# Fitting a nanobody to a response regulator receiver domain

A protein surface that mixes hydrophobic side chains with charged groups and exposed backbone poses a chemical problem. A binder gains by covering the nonpolar parts, but in doing so it strips water from their polar neighbours, which then need new partners. Here the surface belongs to a response regulator receiver domain-containing protein from Sphaerotilaceae, and the binder is a 119-residue nanobody (VHH).

Target sequence: MKVALIEDNALLRRLMVTRLQAEASITVVGQACSENAALSTIALCAPDVVLVDLGIDGGSGLGVIERLRAARFRGRILVLSAQDRAAYEPRVLSCGADGFYDKASDFDRLVDELGTLANSAWMAE

Starting nanobody: QLQLVESGGGLVQPGGSLRLSCEASGFTISLYTMYWYRQAPGKQRELVAFITSFGSTYYADSVKGRFTISRDNAKNTVYLQMNSLRPEDTAIYYCVTNLYTRGGFQFYWGKGTPVTVSS

Structure prediction before any mutation:
């Protein structure tokens, strides 16, 4: 499973990449820290899953979601956010995201779910 | 093999109700967002509703307050409860998911179940 990570905090991004790559079935194929860099990276790396932090400088994560769907990205878009779920989950879903995860408490569950999905992918010979 | 099988469609009067079911086989829906799409004759397919693996829901404006999507992971089944049906709801209703395959995510469509709303 090819994953791209959009996160502007360099330390946190490095920790997330390390955790994601601990799953044998996951490959981090791209990283970006801004909206424009995200779109360029995703176009080049063609990931299966994009992980988007809403807390990019100036709150541009919603813009990434909308622009990916406008560019006809067909993969899974998952939001990681420190923002309030009740306030933001409806907005990210209506923009075309497939899920909302709390950055502080849900990241390990997110990685475990991606690993399970990759290992249980419909791949009968 | 992989299947999405819709059922529960039929003929109903305006103001009536129907409950559509979609039973999945060949994969487990527990980690998948499940979608209902519809297509009226001569029109493009349109999104009706979806439900995430966490149970969060989305509805098209044309069906909000009238339709309810739900899932039962133990039965590997998704439902669409359709209330206060209108002639404009006449369409073939499709169960859909974005299935993870060796080639990445691909949209997979059921065969559809027809719904006719007429007086």

All structures, and the effects of all substitutions, are computed rather than measured. Numbering runs sequentially along each chain and follows no antibody scheme. Each candidate is made from the current lead, the best design so far, and compared with it.

## CDR1 and CDR2 against the target's helices

The first candidate carries L31N in CDR1. The binder's Leu31 rests against target Glu113, Thr116 and Leu117, and its backbone hydrogen-bonds to target Arg76. For this variant, we expect weaker binding than for the starting design. No reliable arrangement of the complex emerges. Asparagine is close to leucine in size, so its polarity is the likely difficulty.

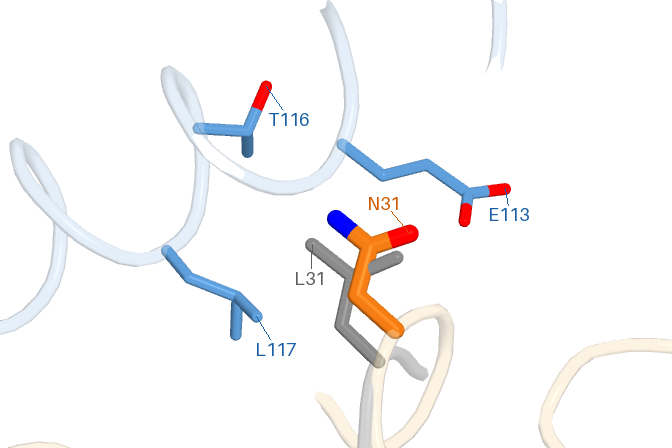
L31N, with the old side chain in gray, the new one in orange, and target Glu113, Thr116 and Leu117 in blue. These views use one predicted model apiece and draw its polar contacts as dashes; the text goes by what most predictions agree on, which may be fewer bonds.

T52K replaces a CDR2 threonine that touches target Leu93. Its predicted effect on binding is strongly negative. The nanobody cannot be placed with confidence, perhaps because a long, charged lysine fits poorly where a compact residue meets a leucine.

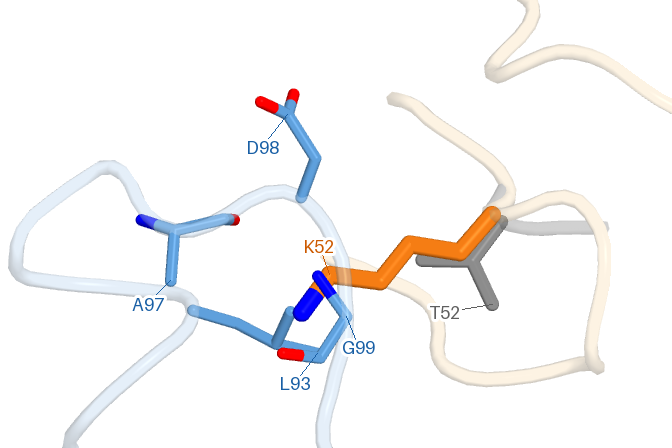
T52K laid onto the earlier design's pose, with target Leu93, Ala97, Asp98 and Gly99.

Y32E alters the CDR1 tyrosine that lies against target Leu117. If the binder acquires it, the complex is expected to be less stable. The new contacts are uncertain, but glutamate is costly to remove from water and probably makes a poor cover for leucine. The starting design remains the current lead.

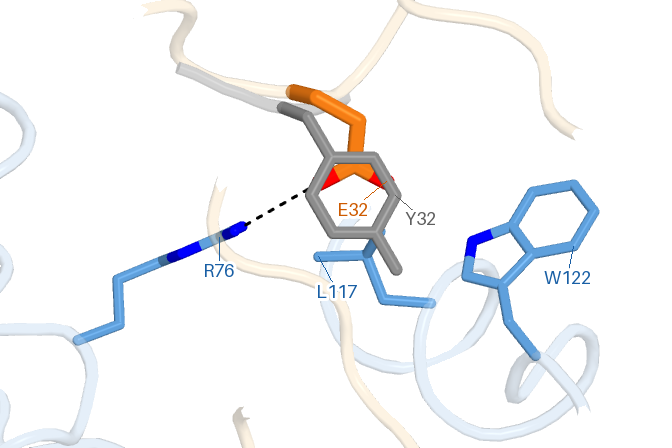
Y32E with target Arg76, Leu117 and Trp122.

## The target's loops at Arg74 and Asp98

N98G removes the side chain of binder Asn98, a CDR3 residue that hydrogen-bonds to the backbone of target Arg74. Relative to the current lead, it makes the modelled interaction much weaker, and no dependable binding geometry remains. Both the missing amide and the extra flexibility of glycine could contribute.

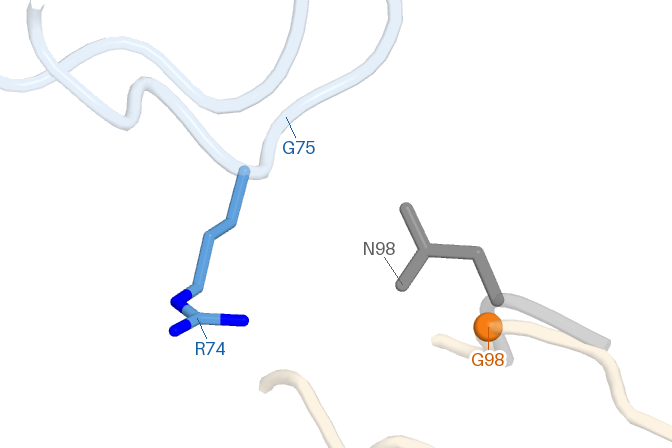
N98G superimposed on the earlier design's pose, with target Arg74 and Gly75.

T33N changes a CDR1 threonine that only grazes target Asp98. Following this substitution, predicted binding is greatly enhanced. The binder's Asn33 forms a hydrogen bond to the backbone of target Asp98. Asparagine carries its polar atoms one bond farther out than threonine does, which apparently brings this partner within reach. T33N is carried forward in the new lead.

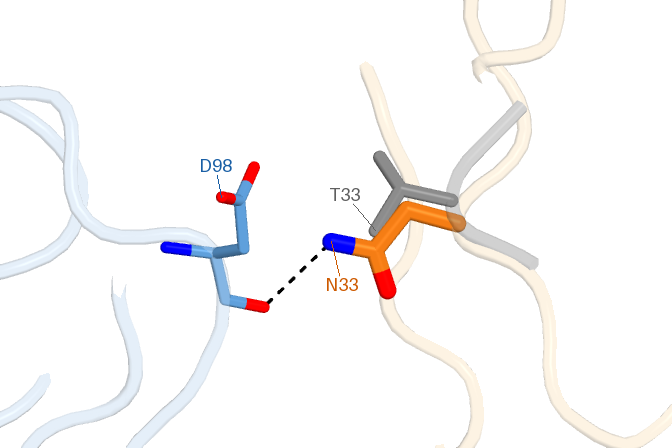
T33N with target Asp98.

## The helical face around Glu89 and Leu93

F50Y adds a hydroxyl to the framework phenylalanine that sits against target Leu93. Once it is introduced, the nanobody is predicted to become a weaker binder. Tyr50 keeps that contact and hydrogen-bonds to the backbone of target Leu93 and Ala97, while binder Tyr58 also reaches Leu93. However, binder Leu31 loses its bond to target Arg76 and its contacts with Thr116 and Leu117. Accommodating the hydroxyl may shift the nanobody, so that local gains cost more elsewhere.

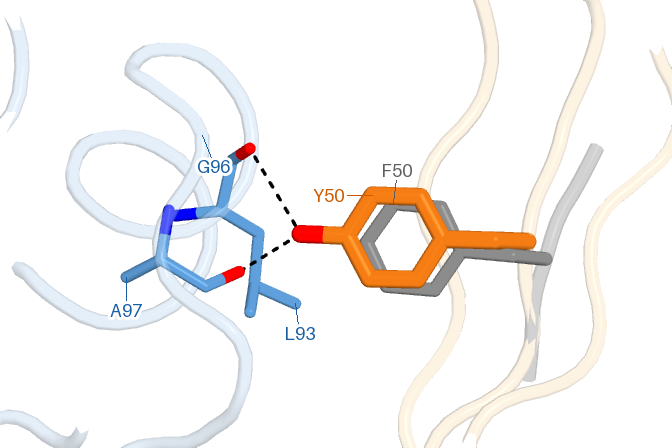
F50Y with target Leu93, Gly96 and Ala97.

S56R replaces the CDR2 serine that hydrogen-bonds to target Glu89. We expect this variant to bind more weakly than the current lead. Arg56 lies along Glu89 and forms a salt bridge with it, but also approaches the positive charge of target Arg85. Binder Thr52 loses touch with target Leu93, and binder Leu31 loses its bond to target Arg76. Repulsion and added bulk plausibly outweigh the new ion pair.

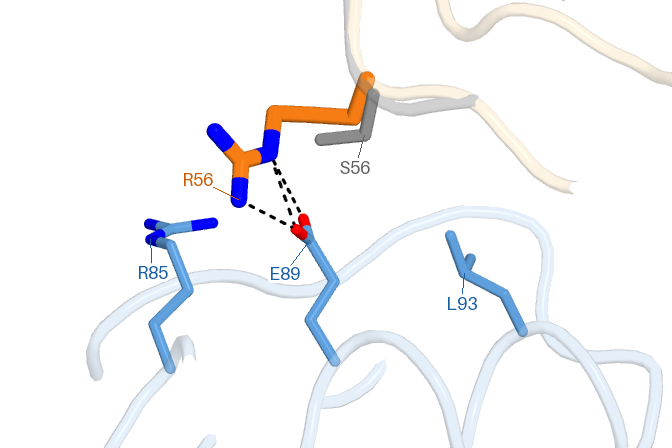
S56R with target Arg85, Glu89 and Leu93.

## The binder's aromatic contacts

Y32E is now made in the lead containing Asn33, where binder Tyr32 still meets target Leu117. The computed effect on binding is strongly negative. The complex is again poorly defined, which suggests that the hydrogen bond from neighbouring Asn33 cannot compensate for exchanging this ring for a charge.

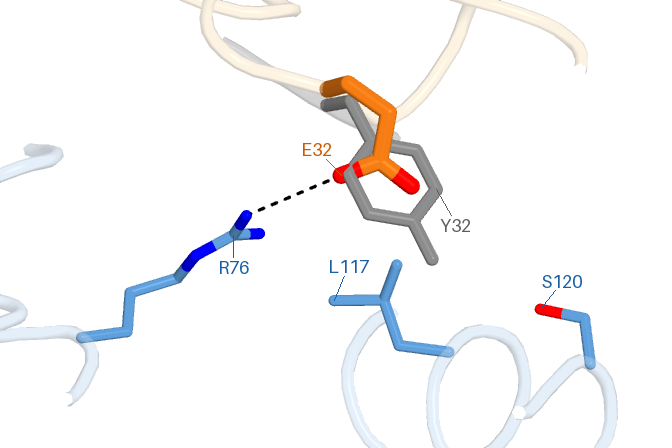
Y32E with target Arg76, Leu117 and Ser120.

F105E changes a CDR3 phenylalanine nestled against target Asp48, Val49, Gly75, Arg76 and Leu117. With this substitution, the complex is predicted to be far less stable, and its geometry is uncertain. Glutamate could in principle pair with Arg76, but it gives up the ring's broad surface and may be repelled by Asp48.

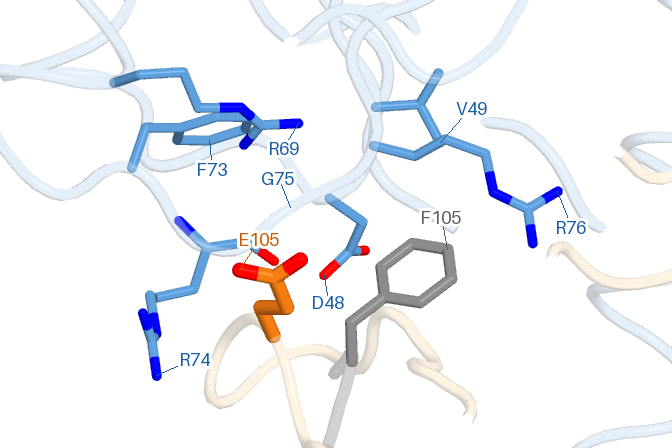
F105E laid onto the earlier design's pose, with target residues including Asp48, Val49, Gly75 and Arg76.

F50V puts valine in place of the framework ring beside target Leu93. Compared with the current lead, the modelled interaction is much weaker. No trustworthy contacts can be assigned, though valine is probably too short to fill the same space. Taken with F50Y, this suggests that the position suits a large side chain without a polar tip.

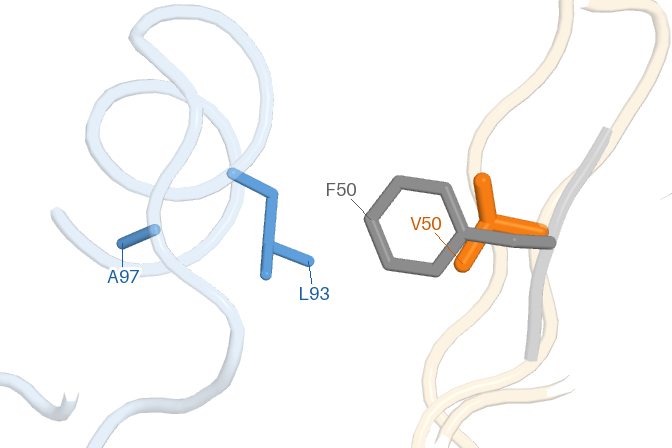
F50V with target Leu93 and Ala97.

## Polar side chains of CDR1 and CDR3

N33Y replaces the binder asparagine bonded to the backbone of target Asp98. After this change, predicted binding is sharply reduced, and the nanobody has no well-defined position. Tyrosine probably cannot reproduce the amide's hydrogen bond and may crowd the site. Of the three residues examined here, asparagine seems best matched in reach and size.

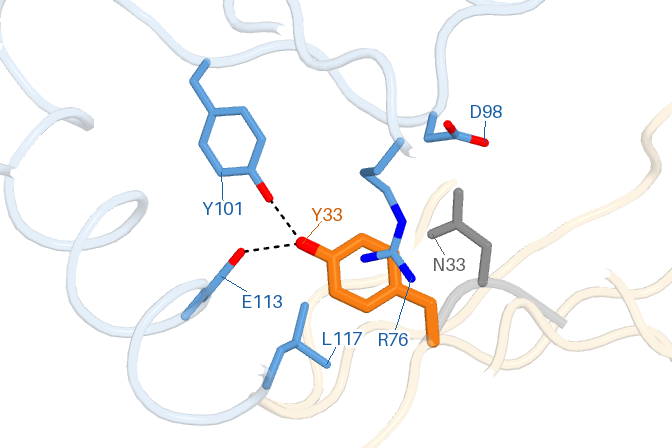
N33Y with target Arg76, Asp98, Tyr101, Glu113 and Leu117.

R102Y alters a CDR3 arginine that, in the current lead, touches target Trp122 and holds target Glu125 through a salt bridge and a backbone hydrogen bond. Once tyrosine is introduced, the nanobody is expected to be a far weaker binder. No convincing complex results. One possible reason is the loss of a flexible, positive side chain near the target's acidic C terminus.

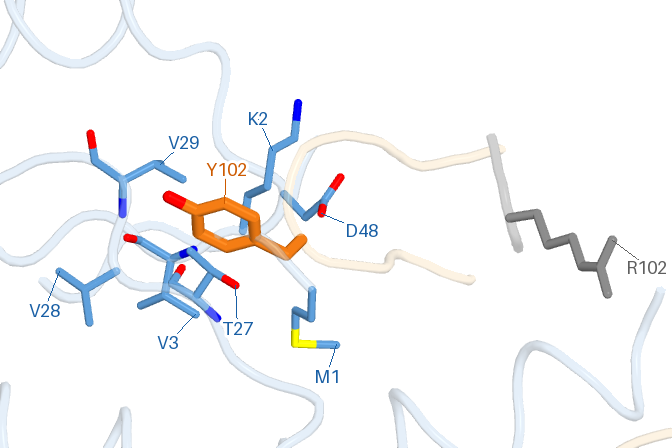
R102Y superimposed on the earlier design's pose, with target residues including Met1, Lys2, Val3 and Asp48.

## The CDR2 side of the interface

T57G removes a CDR2 side chain that just brushes target Leu93. For this candidate, we expect weaker binding than for the current lead. Gly57 makes no persistent target contact. Binder Arg102 gains a backbone-to-backbone hydrogen bond with target Trp122, while binder Phe54 loses contact with target Glu113. Threonine favors extended backbone conformations, so its role may be to hold CDR2 in shape.

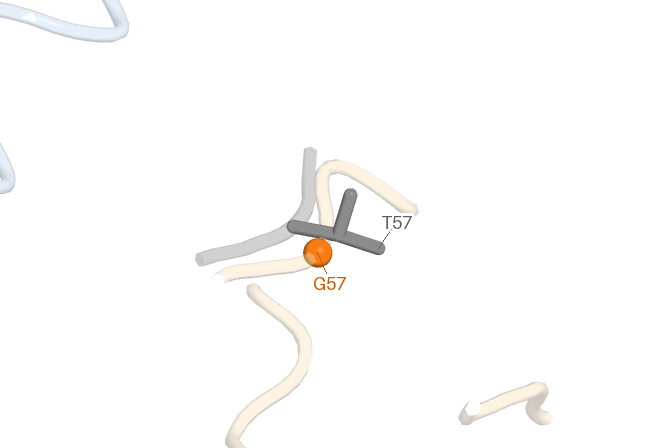
T57G, with no target residue near enough to be drawn.

F54D replaces the CDR2 phenylalanine that leans on target Tyr101, Arg109 and Glu113. The predicted effect on binding is positive. Asp54 trades those contacts for a salt bridge with target Arg85, although it also lies near the negative charge of target Glu89. The ion pair appears to outweigh both that repulsion and the lost packing. F54D joins T33N in the current lead.

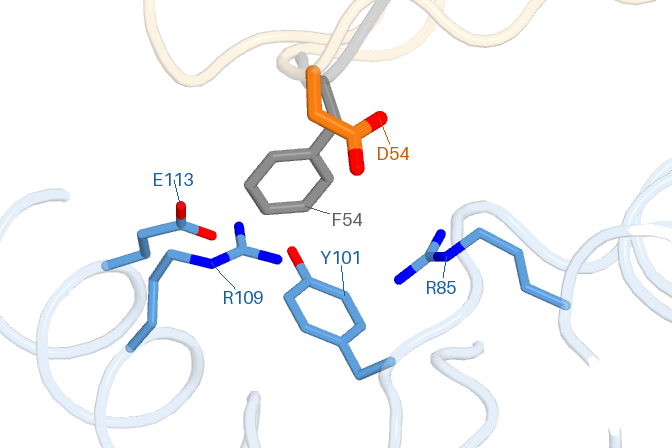
F54D with target Arg85, Tyr101, Arg109 and Glu113.

## CDR3 and the start of CDR1

F105R changes the CDR3 ring, which in this lead contacts target Met1, Asp48, Val49 and Arg76. If the binder acquires arginine here, the complex is expected to be far less stable. Its structure cannot be reliably assigned. Since both charges fare badly at this position, the site probably favors a flat, nonpolar side chain despite its own charged residues.

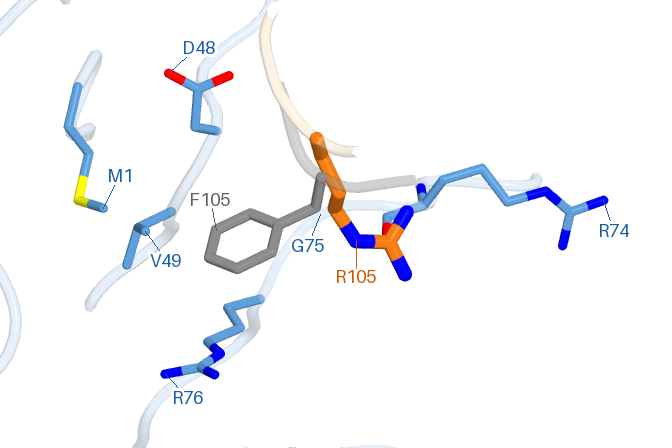
F105R laid onto the earlier design's pose, with target residues including Met1, Asp48, Val49 and Arg76.

R102G removes the CDR3 arginine side chain, which now rests on target Met123. Relative to the current lead, it makes the computed interaction much weaker. Gly102 only skims target Ala121, and binder Tyr100 loses its hydrogen bond to target Asp48. Arginine's partners vary between leads, yet neither tyrosine nor glycine can stand in for it, so it may help to organize CDR3 against the target's tail.

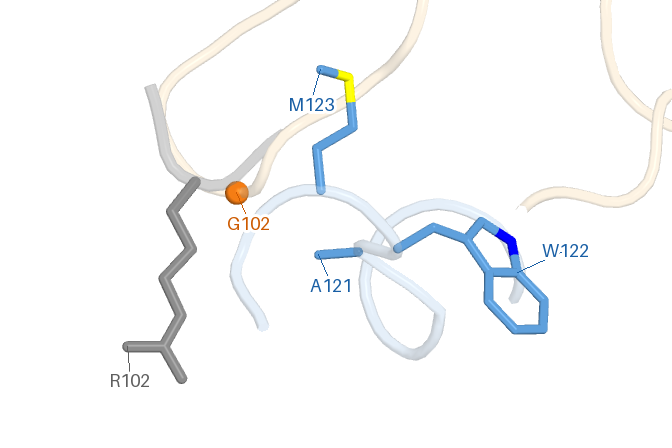
R102G with target Ala121, Trp122 and Met123.

F27V changes a CDR1 phenylalanine that has no lasting contact with the target. Following this substitution, predicted binding is greatly reduced. Val27 makes no lasting contact either, but binder Leu31 loses its bond to target Arg76 and its packing against Glu113 and Leu117. The ring probably supports CDR1 from within, positioning the residues that do touch the target.

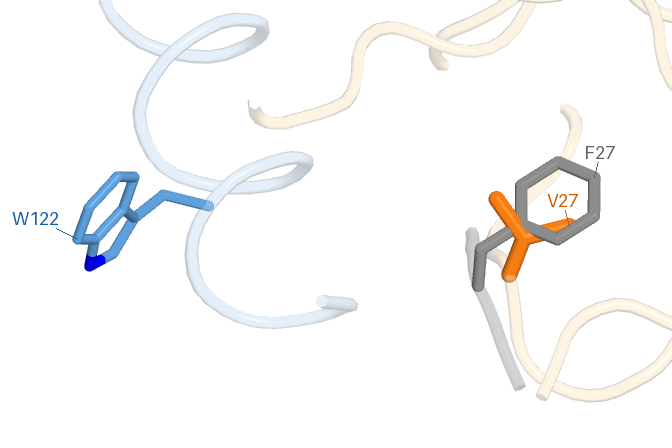
F27V with target Trp122.

## What this target wants from a binder

The best design overall is T33N/F54D. It is predicted to bind much more strongly than the starting nanobody, although confidence in its modelled interface is only moderate.

Final sequence: QLQLVESGGGLVQPGGSLRLSCEASGFTISLYNMYWYRQAPGKQRELVAFITSDGSTYYADSVKGRFTISRDNAKNTVYLQMNSLRPEDTAIYYCVTNLYTRGGFQFYWGKGTPVTVSS

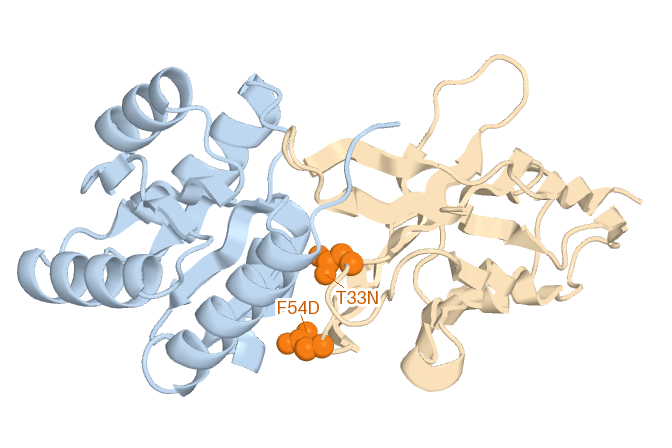
The final complex, with the target in pale blue, the binder in pale orange, and the side chains changed by T33N/F54D as orange spheres.

The predictions favor hydrophobic or aromatic cover in three places. Binder Leu31 and Tyr32 meet target Leu117, binder Phe50 and the compact Thr52 meet target Leu93, and binder Phe105 lies against target Met1, Asp48, Val49 and Arg76.

Around these patches, they favor short polar side chains with the appropriate reach. Binder Asn33 and Asn98 bond to the target backbone at Asp98 and Arg74, respectively. Binder Ser56 bonds to target Glu89, and binder Asp54 pairs with target Arg85. Binder Tyr35 and Tyr100 add hydrogen bonds to target Asp98 and Asp48, though no candidate tests them. The predictions also favor keeping binder Arg102 beside the target's tail, and Phe27 and Thr57 as likely supports for their loops.

They disfavor polar or charged replacements for the binder's Leu31, Tyr32 and Phe105, bulky residues at positions 33, 52 and 56, and glycine at 57, 98 or 102. At position 50, neither a smaller side chain nor an added hydroxyl helps. In these models, a new hydrogen bond or salt bridge is worth having only when it outweighs what the substitution disturbs across the rest of the interface.